An aspartate on a helix of coenzyme PQQ synthesis protein D (PqqD), from Actinomycetes, marks this binding site: a charged side chain set among leucines, beside a strand carrying a pair of tyrosines. The binder is a nanobody, with residues numbered sequentially along each chain. Nothing here is measured; structures and binding outcomes alike are computational predictions.

Target sequence: MALKLRPGVFDAETEYGIVLLDGDSGEYYDLNGTGALVLRTLMAGGTAGQAAQALTEEYGVSLDDATRDVRDLLADLRSARLVEQ

Starting nanobody: EVQLVESGGGLVQAGGSLRLSCAASGFPVSKYTMGWYRQAPGKQRVVVASIFTDDMKRYANSVKGRFTISRDNAKNTVYLQMNSLKPEDTAVYYCARFDDETGEEPDSWGQGTQVTVSS

Co-folded model of the target and the binder:
């Protein structure tokens, strides 16, 4: 149920968000505060809807914009092969 | 017609900075993953940095902490801020747009701009 990083991908909290390291390629990825909140929520077992709600509460964006932002992050994480499935 | 035009390259001493610009036309940069690649003499073209549609940013390990990719949607322009430049950064730098179906491979390229870092 919870979103899982692909084996070999590591996460670290930063002052400005989350960094993901792909240990296989050596590439790293920066997520800002909004992306970091979404990722944390999904990795803790939250749904996309719960992540969108968290964005509205923390950043004051509309639910429609938040829903789109969650969808876009998930698509980008998959495109970058950073997550399972 | 999709066009990508790079600018901002030049000769700079080691430790210096440059900012590259990629003016895009024919599509909105906000809707595609965009990237910077570089090709050093005698080497293959390799990705340096990418910016995803959600503003997640990807960097090659070799430029960690030194390069920053960004985009200005109003100007339809992508930037690469290059700090603490090293002679190893000498290359032709290319702006690229990634395929909108997969987002995994470039489907369009600019002409390239030369960056030369002297020691």
């Amino acid at each position: 149920m919870a979103l899982k990083l692909r084996p070999g991908v590591f996460d670290a909290e930063t002052e400005y968000g989350i960094v993901l390291l792909d240990g296989d390629s050596g590439e790293y990825y920066d997520l800002n505060g909004t992306g970091a909140l979404v990722l944390r929520t999904l990795m803790a077992g939250g749904t996309a809807g719960q992540a969108a709600q968290a964005l509205t509460e923390e950043y004051g964006v509309s639910l429609d914009d938040a829903t789109r932002d969650v969808r876009d992050l998930l698509a980008d994480l998959r495109s970058a092969r950073l997550v399972e499935q | 017609e999709v066009q990508l035009v790079e600018s901002g390259g030049g000769l700079v001493q080691a430790g210096g900075s440059l900012r590259l610009s990629c003016a895009a036309s024919g599509f909105p940069v906000s809707k595609y993953t965009m990237g910077w690649y570089r090709q050093a003499p005698g080497k293959q073209r390799v990705v340096v940095a990418s910016i995803f549609t959600d503003d997640m940013k990807r960097y090659a390990n070799s430029v960690k902490g030194r390069f920053t990719i960004s985009r200005d949607n109003a100007k339809n322009t992508v930037y690469l801020q290059m700090n603490s430049l090293k002679p190893e950064d000498t290359a032709v730098y290319y702006c690229a747009r990634f395929d909108d179906e997969t987002g995994e491979e470039p489907d369009s390229w600019g002409q390239g701009t030369q960056v030369t870092v002297s020691s």

The starting design, our first reference, works mostly through CDR2. Its Lys57 and Tyr59 pair backbone to backbone with target Asp30 and Tyr28, while Arg58 lies over target Glu27 and Tyr29. Binder Phe52 and Met56 bridge strand and helix, and Thr53 and Asp54 hydrogen-bond to that helical aspartate, Asp76. At the edges, framework Lys64 rests on target Tyr28, and CDR3 reaches target Ser79.

Serine in place of Thr53, with arginine in place of Thr102, leaves predicted binding about the same. Position 53 gives up its hydrogen bond to target Asp76, and position 102 its backbone bond to target Ser79, so neither bond appears essential. The reference stays.

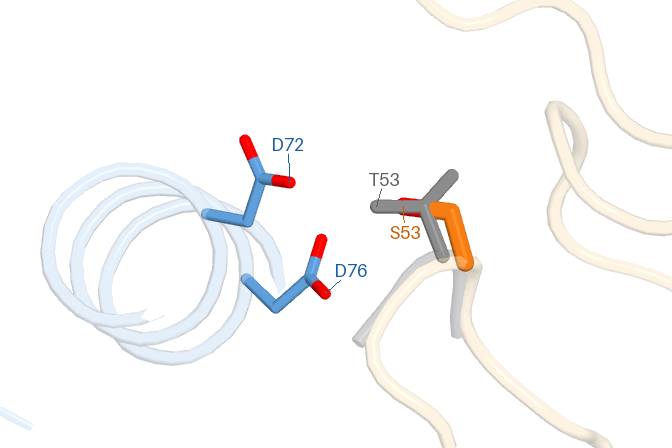
Serine in place of Thr53 near target Asp72 and Asp76, with the old side chain gray, the new one orange and target residues blue. Dashes in these pictures mark polar contacts in a single prediction; only those that persist from model to model count as bonds in the text.

With asparagine in place of Asp54 and lysine in place of Arg58, the modeled interaction loses strength against the reference. Asparagine keeps the helix contacts without putting a negative charge beside target Asp76, and lysine gains a salt bridge to target Glu27. Both look helpful, so the contacts do not explain the loss.

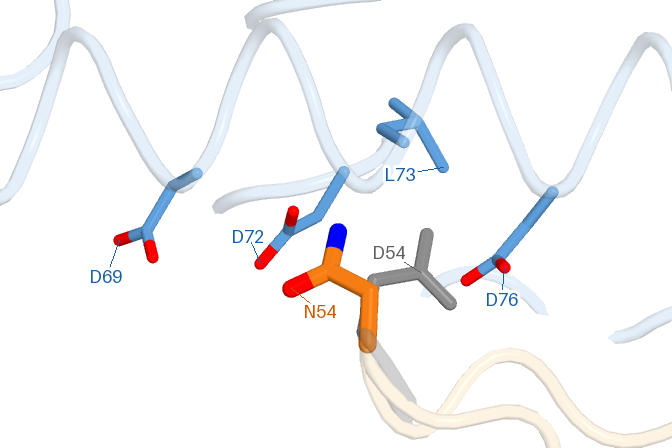
Asparagine in place of Asp54, with target Asp69, Asp72, Leu73 and Asp76.

Valine in place of Phe52, phenylalanine in place of Met56 and methionine in place of Lys57 are together predicted to reduce affinity sharply, leaving no reliable pose. In the reference, Met56 fits among target Tyr29, Leu31, Asp76, Leu77 and Leu82. A rigid ring may suit that space poorly, though the changes cannot be separated.

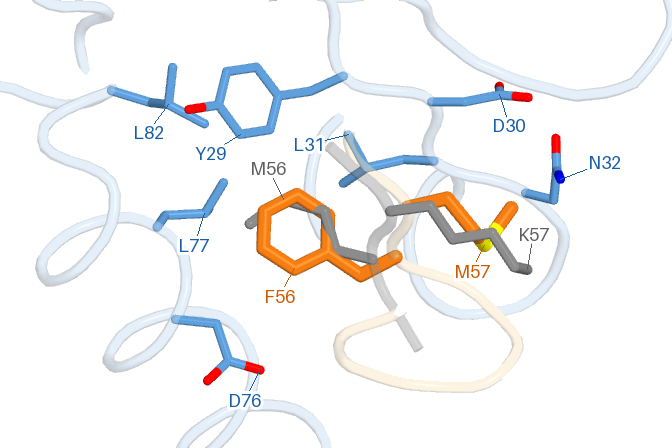
Phenylalanine in place of Met56 and methionine in place of Lys57, with target Tyr29, Asp30, Leu31 and Leu77.

When arginine in place of Phe52 and methionine in place of Lys57 are modeled, the complex is greatly destabilized and its geometry becomes uncertain. Phe52 ordinarily covers target Tyr29, Asp76 and Ala80. Arginine might complement the aspartate, but probably cannot replace the ring's packing.

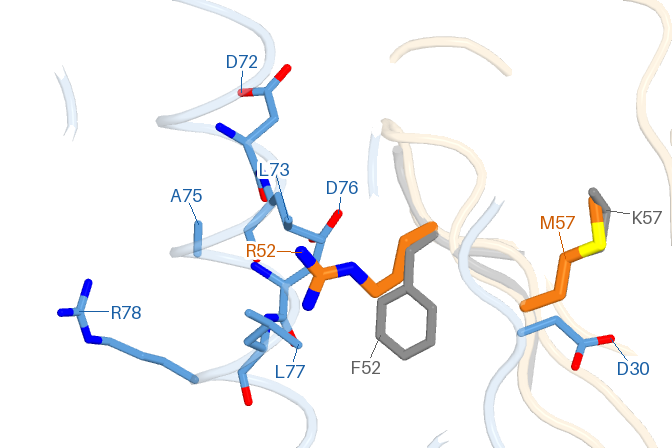
Arginine in place of Phe52 and methionine in place of Lys57, laid onto the reference pose by target Asp30 and Asp76.

By the model's reckoning, isoleucine in place of Asp54 with tyrosine in place of Lys57 makes a far weaker binder. Tyrosine keeps the backbone pairing with target Asp30 and adds packing there. Isoleucine, however, retains only target Leu73, losing Asp72 and Asp76, and binder Met56 slips off target Leu82. The hold on the helix seems to loosen.

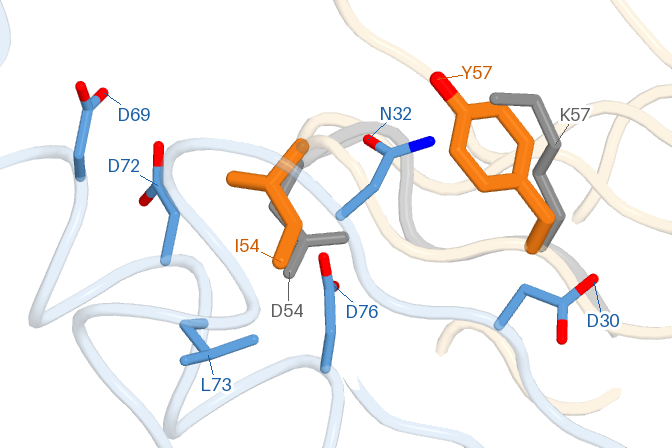
Isoleucine in place of Asp54 and tyrosine in place of Lys57, with target Asp30, Asp72, Leu73 and Asp76.

The variant with glutamate in place of Asp54, histidine in place of Arg58 and phenylalanine in place of Tyr59 is a weaker predicted binder than the reference. The strand contacts survive, with a new hydrogen bond to target Glu27 and packing against Tyr28. The longer glutamate approaches target Asp69 and Asp72, where repulsion may outweigh those gains.

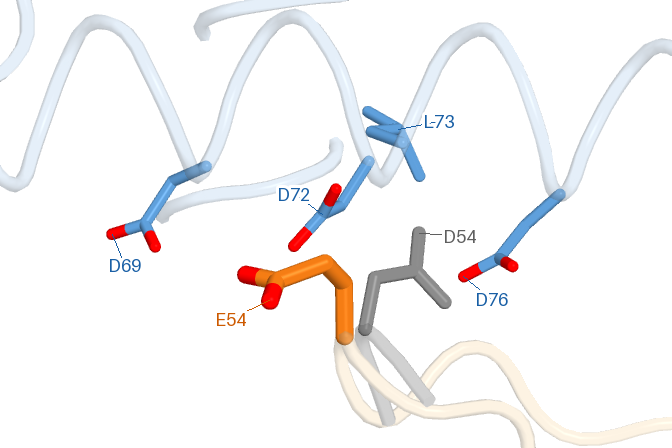
Glutamate in place of Asp54, with target Asp69, Asp72, Leu73 and Asp76.

Histidine in place of Phe52, with isoleucine in place of Met56, leaves a much weaker binder in the prediction, without a settled placement. Both original side chains touch target Tyr29 and Asp76. A more polar ring and a branched chain plausibly fill that shared surface less well.

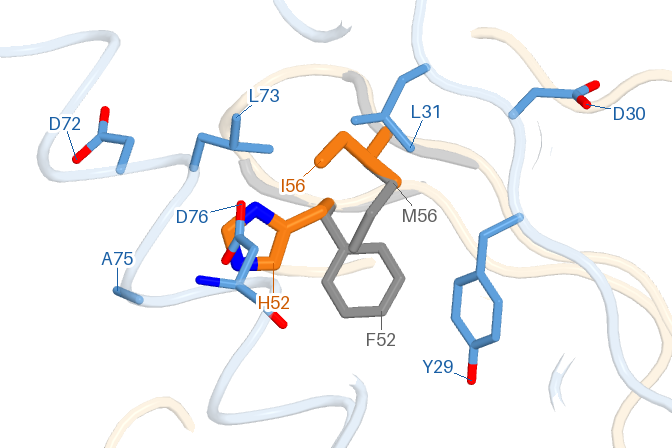
Isoleucine in place of Met56 and histidine in place of Phe52, overlaid on the reference pose near target Tyr29, Leu31 and Asp76.

With isoleucine in place of Arg58 and leucine in place of Gly103, the computed interaction loses much of its strength, and no trustworthy pose emerges. Isoleucine lacks arginine's reach and charge over target Glu27 and Tyr29. Gly103 only grazes target Ser79, but leucine could crowd the loop, so either change may be responsible.

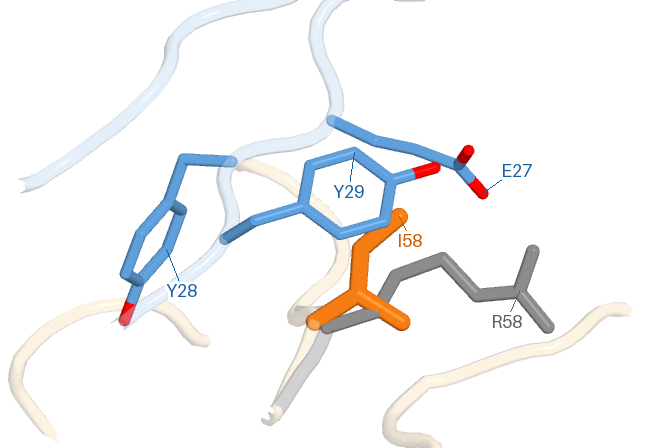
Isoleucine in place of Arg58, laid onto the reference pose by target Glu27, Tyr28 and Tyr29.

Tyrosine in place of Phe52, isoleucine in place of Asp55 and leucine in place of Met56 are predicted to reduce affinity. Tyrosine keeps the ring's contacts. Position 55, previously almost free, gains a backbone bond to target Asn32 and packs against Asn32, Asp69 and Leu73, while binder Arg58 gains a salt bridge to target Glu27. But leucine misses target Leu82, binder Thr53 loses its bond to target Asp76, and binder Asp54 leaves target Asp72 and Leu73. Apparently the losses weigh more.

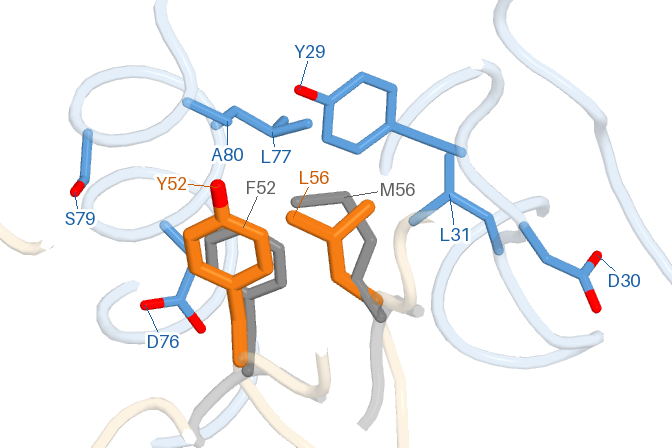
Leucine in place of Met56 and tyrosine in place of Phe52, with target Tyr29, Leu31, Asp76, Leu77 and Ala80.

When tyrosine in place of Phe52, tryptophan in place of Arg58 and leucine in place of Glu104 are modeled, the complex is badly destabilized and its contacts cannot be read. The same tyrosine allows a pose in the previous variant, so suspicion falls on tryptophan's bulk over the target strand or the lost charge near target Ser79.

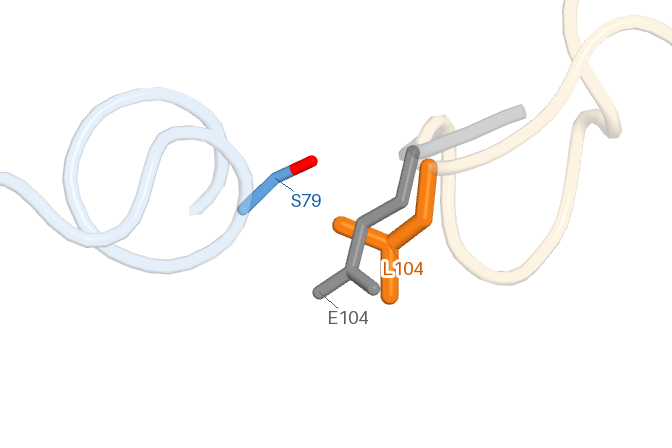
Leucine in place of Glu104, overlaid on the reference pose beside target Ser79.

Valine in place of Met56 with isoleucine in place of Lys57 is, by the model's reckoning, far weaker than the reference, with no dependable docking. Position 57 binds target Asp30 through its backbone, so the likelier problem is a valine too short to reach the target leucines that methionine touches.

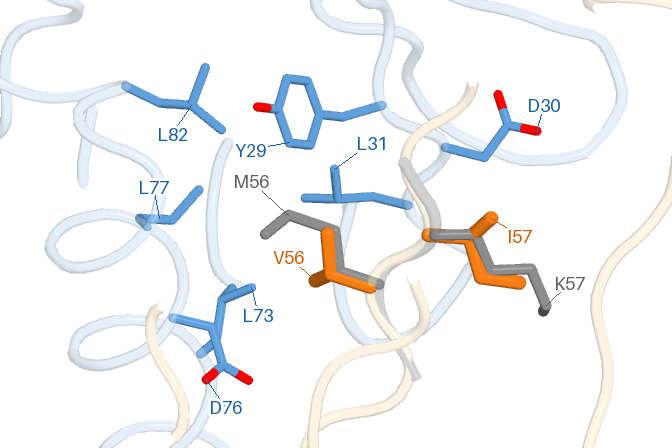
Valine in place of Met56 and isoleucine in place of Lys57, laid onto the reference pose near target Asp30, Leu31, Leu77 and Leu82.

The variant with tyrosine in place of both Thr53 and Met56, and valine in place of Tyr59, is a far weaker predicted binder whose position is unresolved. Large rings may crowd target Asp76 and the space beside Leu31, although the change opposite target Tyr28 could also contribute.

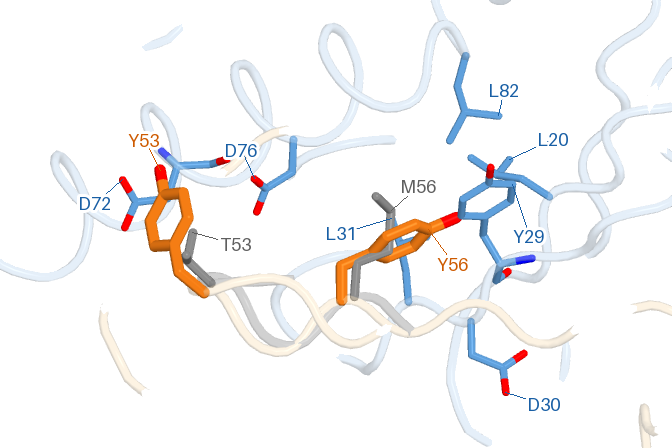
Tyrosine in place of Met56 and of Thr53, overlaid on the reference pose by target Tyr29, Leu31, Asp72 and Asp76.

Valine in place of Thr53, with leucine in place of Lys57, leaves the nanobody a stronger predicted binder, and this becomes the reference. Valine, shaped like threonine but lacking its hydroxyl, leans on target Asp72 and bonds to Asp76 through the backbone. Leucine keeps the pairing with target Asp30. Binder Asp54's charge moves from target Asp76 toward Asp69, and binder Glu104 settles against target Ser79. The loop may sit better, but neither change is tested alone.

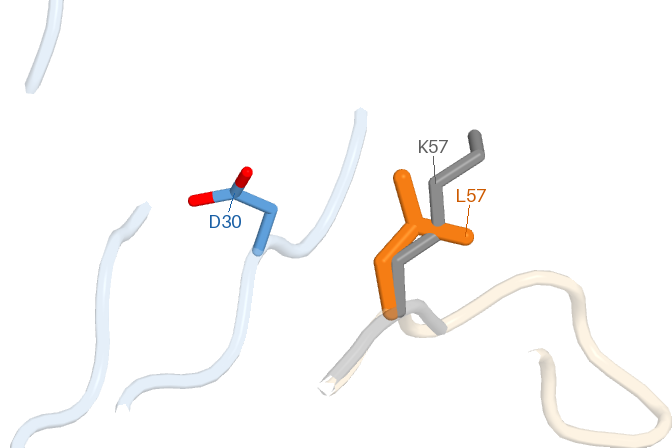
Leucine in place of Lys57, with target Asp30.

With serine in place of Thr102, alanine in place of Gly103 and aspartate in place of Glu104, the modeled interaction gains strength, and all three carry forward. Position 102 still only brushes target Ser79, but alanine now makes a backbone-to-backbone hydrogen bond with it. Aspartate gives up glutamate's packing on that serine while keeping the reference's salt bridge to target Arg81. A less flexible loop with a shorter acid may fit more closely.

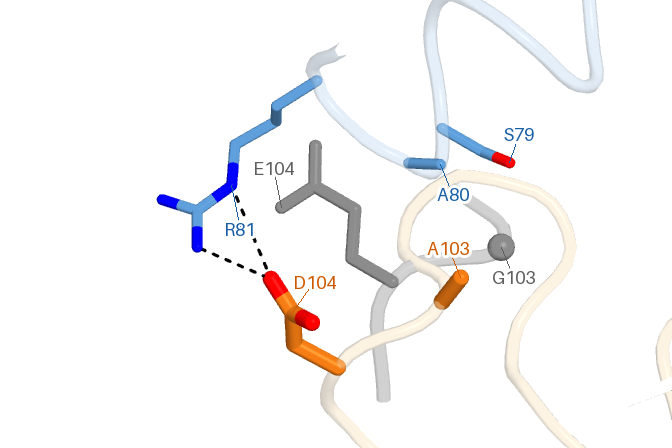
Aspartate in place of Glu104 and alanine in place of Gly103, with the old binder laid onto the new pose by target Ser79, Ala80 and Arg81.

Lysine in place of Leu57, aspartate in place of Arg58 and valine in place of Ser102 are predicted to cut affinity severely, and no convincing pose remains. In this reference, Arg58 forms a salt bridge with target Glu27. Reversing that charge is the likeliest cause, since Lys57 permits docking in the starting design and Ser102 hardly meets the target.

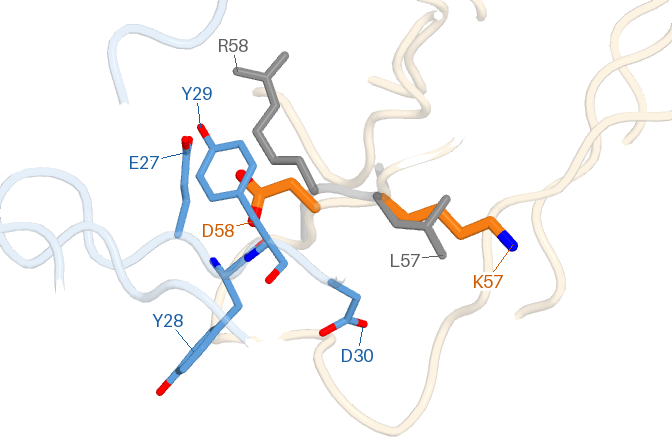
Aspartate in place of Arg58 and lysine in place of Leu57, laid onto the reference pose along target Glu27 to Asp30.

When lysine in place of Arg58 and serine in place of Asp104 are modeled, the complex is strongly destabilized. Lysine keeps arginine's packing and salt bridge, but serine loses the bridge to target Arg81. Binder Ala103's bond to target Ser79 also goes, as does binder Val53's contact with target Asp72. This suggests the acid anchors CDR3, though lysine at 58 features in an earlier loss too.

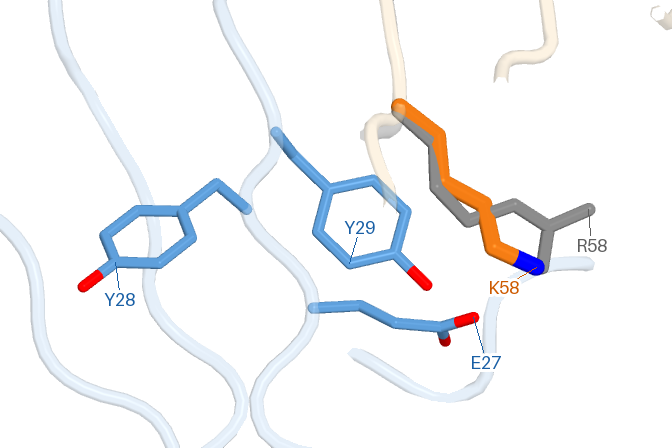
Lysine in place of Arg58, with target Glu27, Tyr28 and Tyr29.

The model rates phenylalanine in place of Leu57, glycine in place of Arg58 and leucine in place of Ser102 far below the reference, and cannot place the variant reliably. Glycine removes the side chain that meets target Glu27 and Tyr29, and may also slacken the backbone pairing on either side.

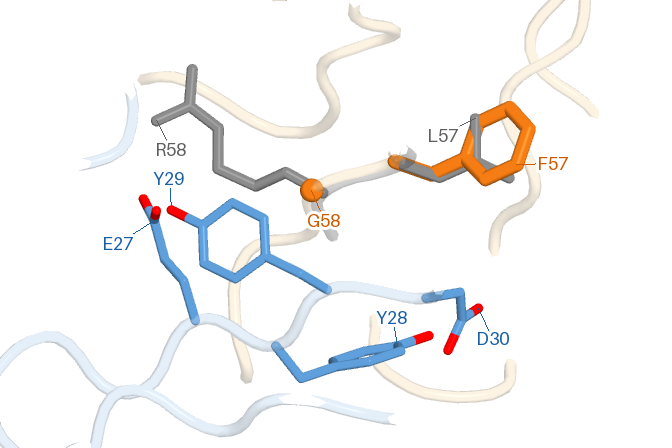
Phenylalanine in place of Leu57 and glycine in place of Arg58, along target Glu27 to Asp30.

The variant with serine in place of Asp54 and threonine in place of Glu101 is a stronger predicted binder and becomes the reference. Serine keeps the packing against target Asp72 and Leu73 and the backbone bond to Asp76. It adds a side-chain hydrogen bond to that aspartate and removes a negative charge near target Asp69 and Asp72. Position 101 only skims target Ser79 before and after, so the contacts point to serine, without isolating it.

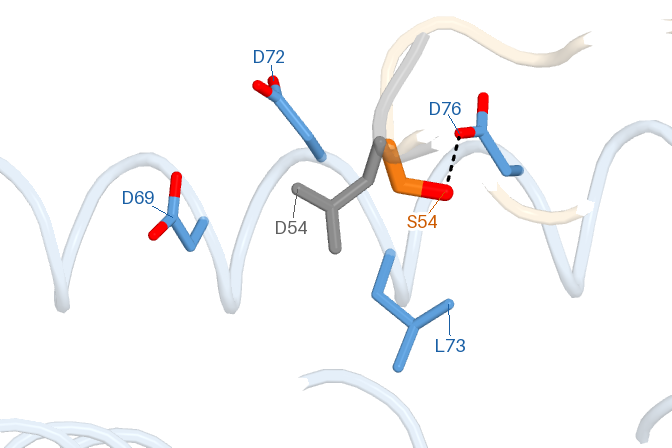
Serine in place of Asp54, with target Asp69, Asp72, Leu73 and Asp76.

Leucine in place of Ser54, with asparagine in place of Met56, leaves predicted binding far weaker, and the pose shifts. Leucine abandons target Asp76 for Asn32 and Asp69. Asparagine bonds to the backbone of target Asn32 and keeps only Leu31 of methionine's partners. Binder Phe52 loses target Ala80 and binder Val53 leaves the helix, losses that a new hydrogen bond from binder Arg58 to target Tyr29 apparently cannot offset.

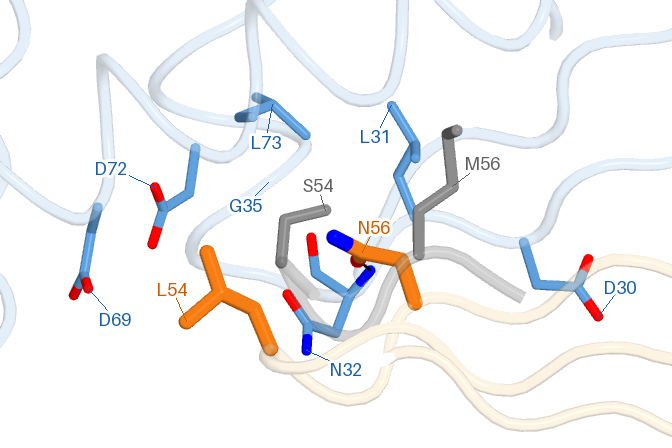
Asparagine in place of Met56 and leucine in place of Ser54, with target Leu31, Asn32, Asp69 and Leu73.

The best design thus carries Val53, Ser54, Leu57, Thr101, Ser102, Ala103 and Asp104. It is predicted to bind far better than the start, with a confidently modeled interface.

Final sequence: EVQLVESGGGLVQAGGSLRLSCAASGFPVSKYTMGWYRQAPGKQRVVVASIFVSDMLRYANSVKGRFTISRDNAKNTVYLQMNSLKPEDTAVYYCARFDDTSADEPDSWGQGTQVTVSS

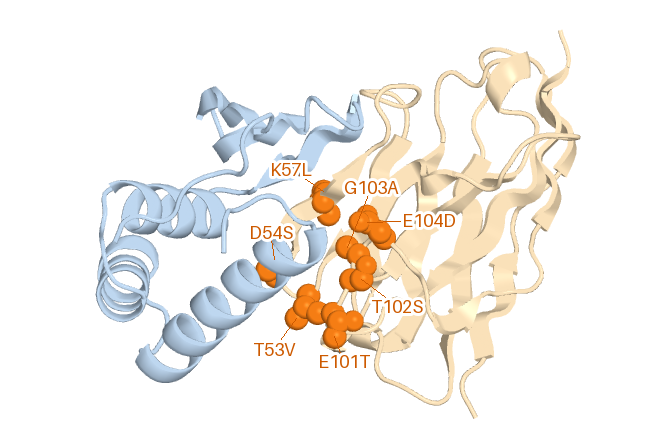
The whole final complex, with the target pale blue, the binder pale orange and side chains that differ from the start as orange spheres.

The predictions favor a binder whose CDR2 pairs with PqqD's strand through the backbone at 57 and 59 and bridges to the helix with Phe52 and the flexible, unbranched Met56. They favor arginine at 58, over target Glu27 and Tyr29. Every variant altering 52, 56 or 58 fares worse, though always alongside other changes. Against the acidic helix, they prefer small, neutral residues: valine at 53, and a serine at 54 that can donate a hydrogen bond to target Asp76. In CDR3, they favor alanine at 103, paired with target Ser79, and a short acid at 104 for target Arg81. They argue against acidic or bulky nonpolar side chains at 54, small or charged ones at 52, branched, aromatic or polar ones at 56, and giving up either salt bridge.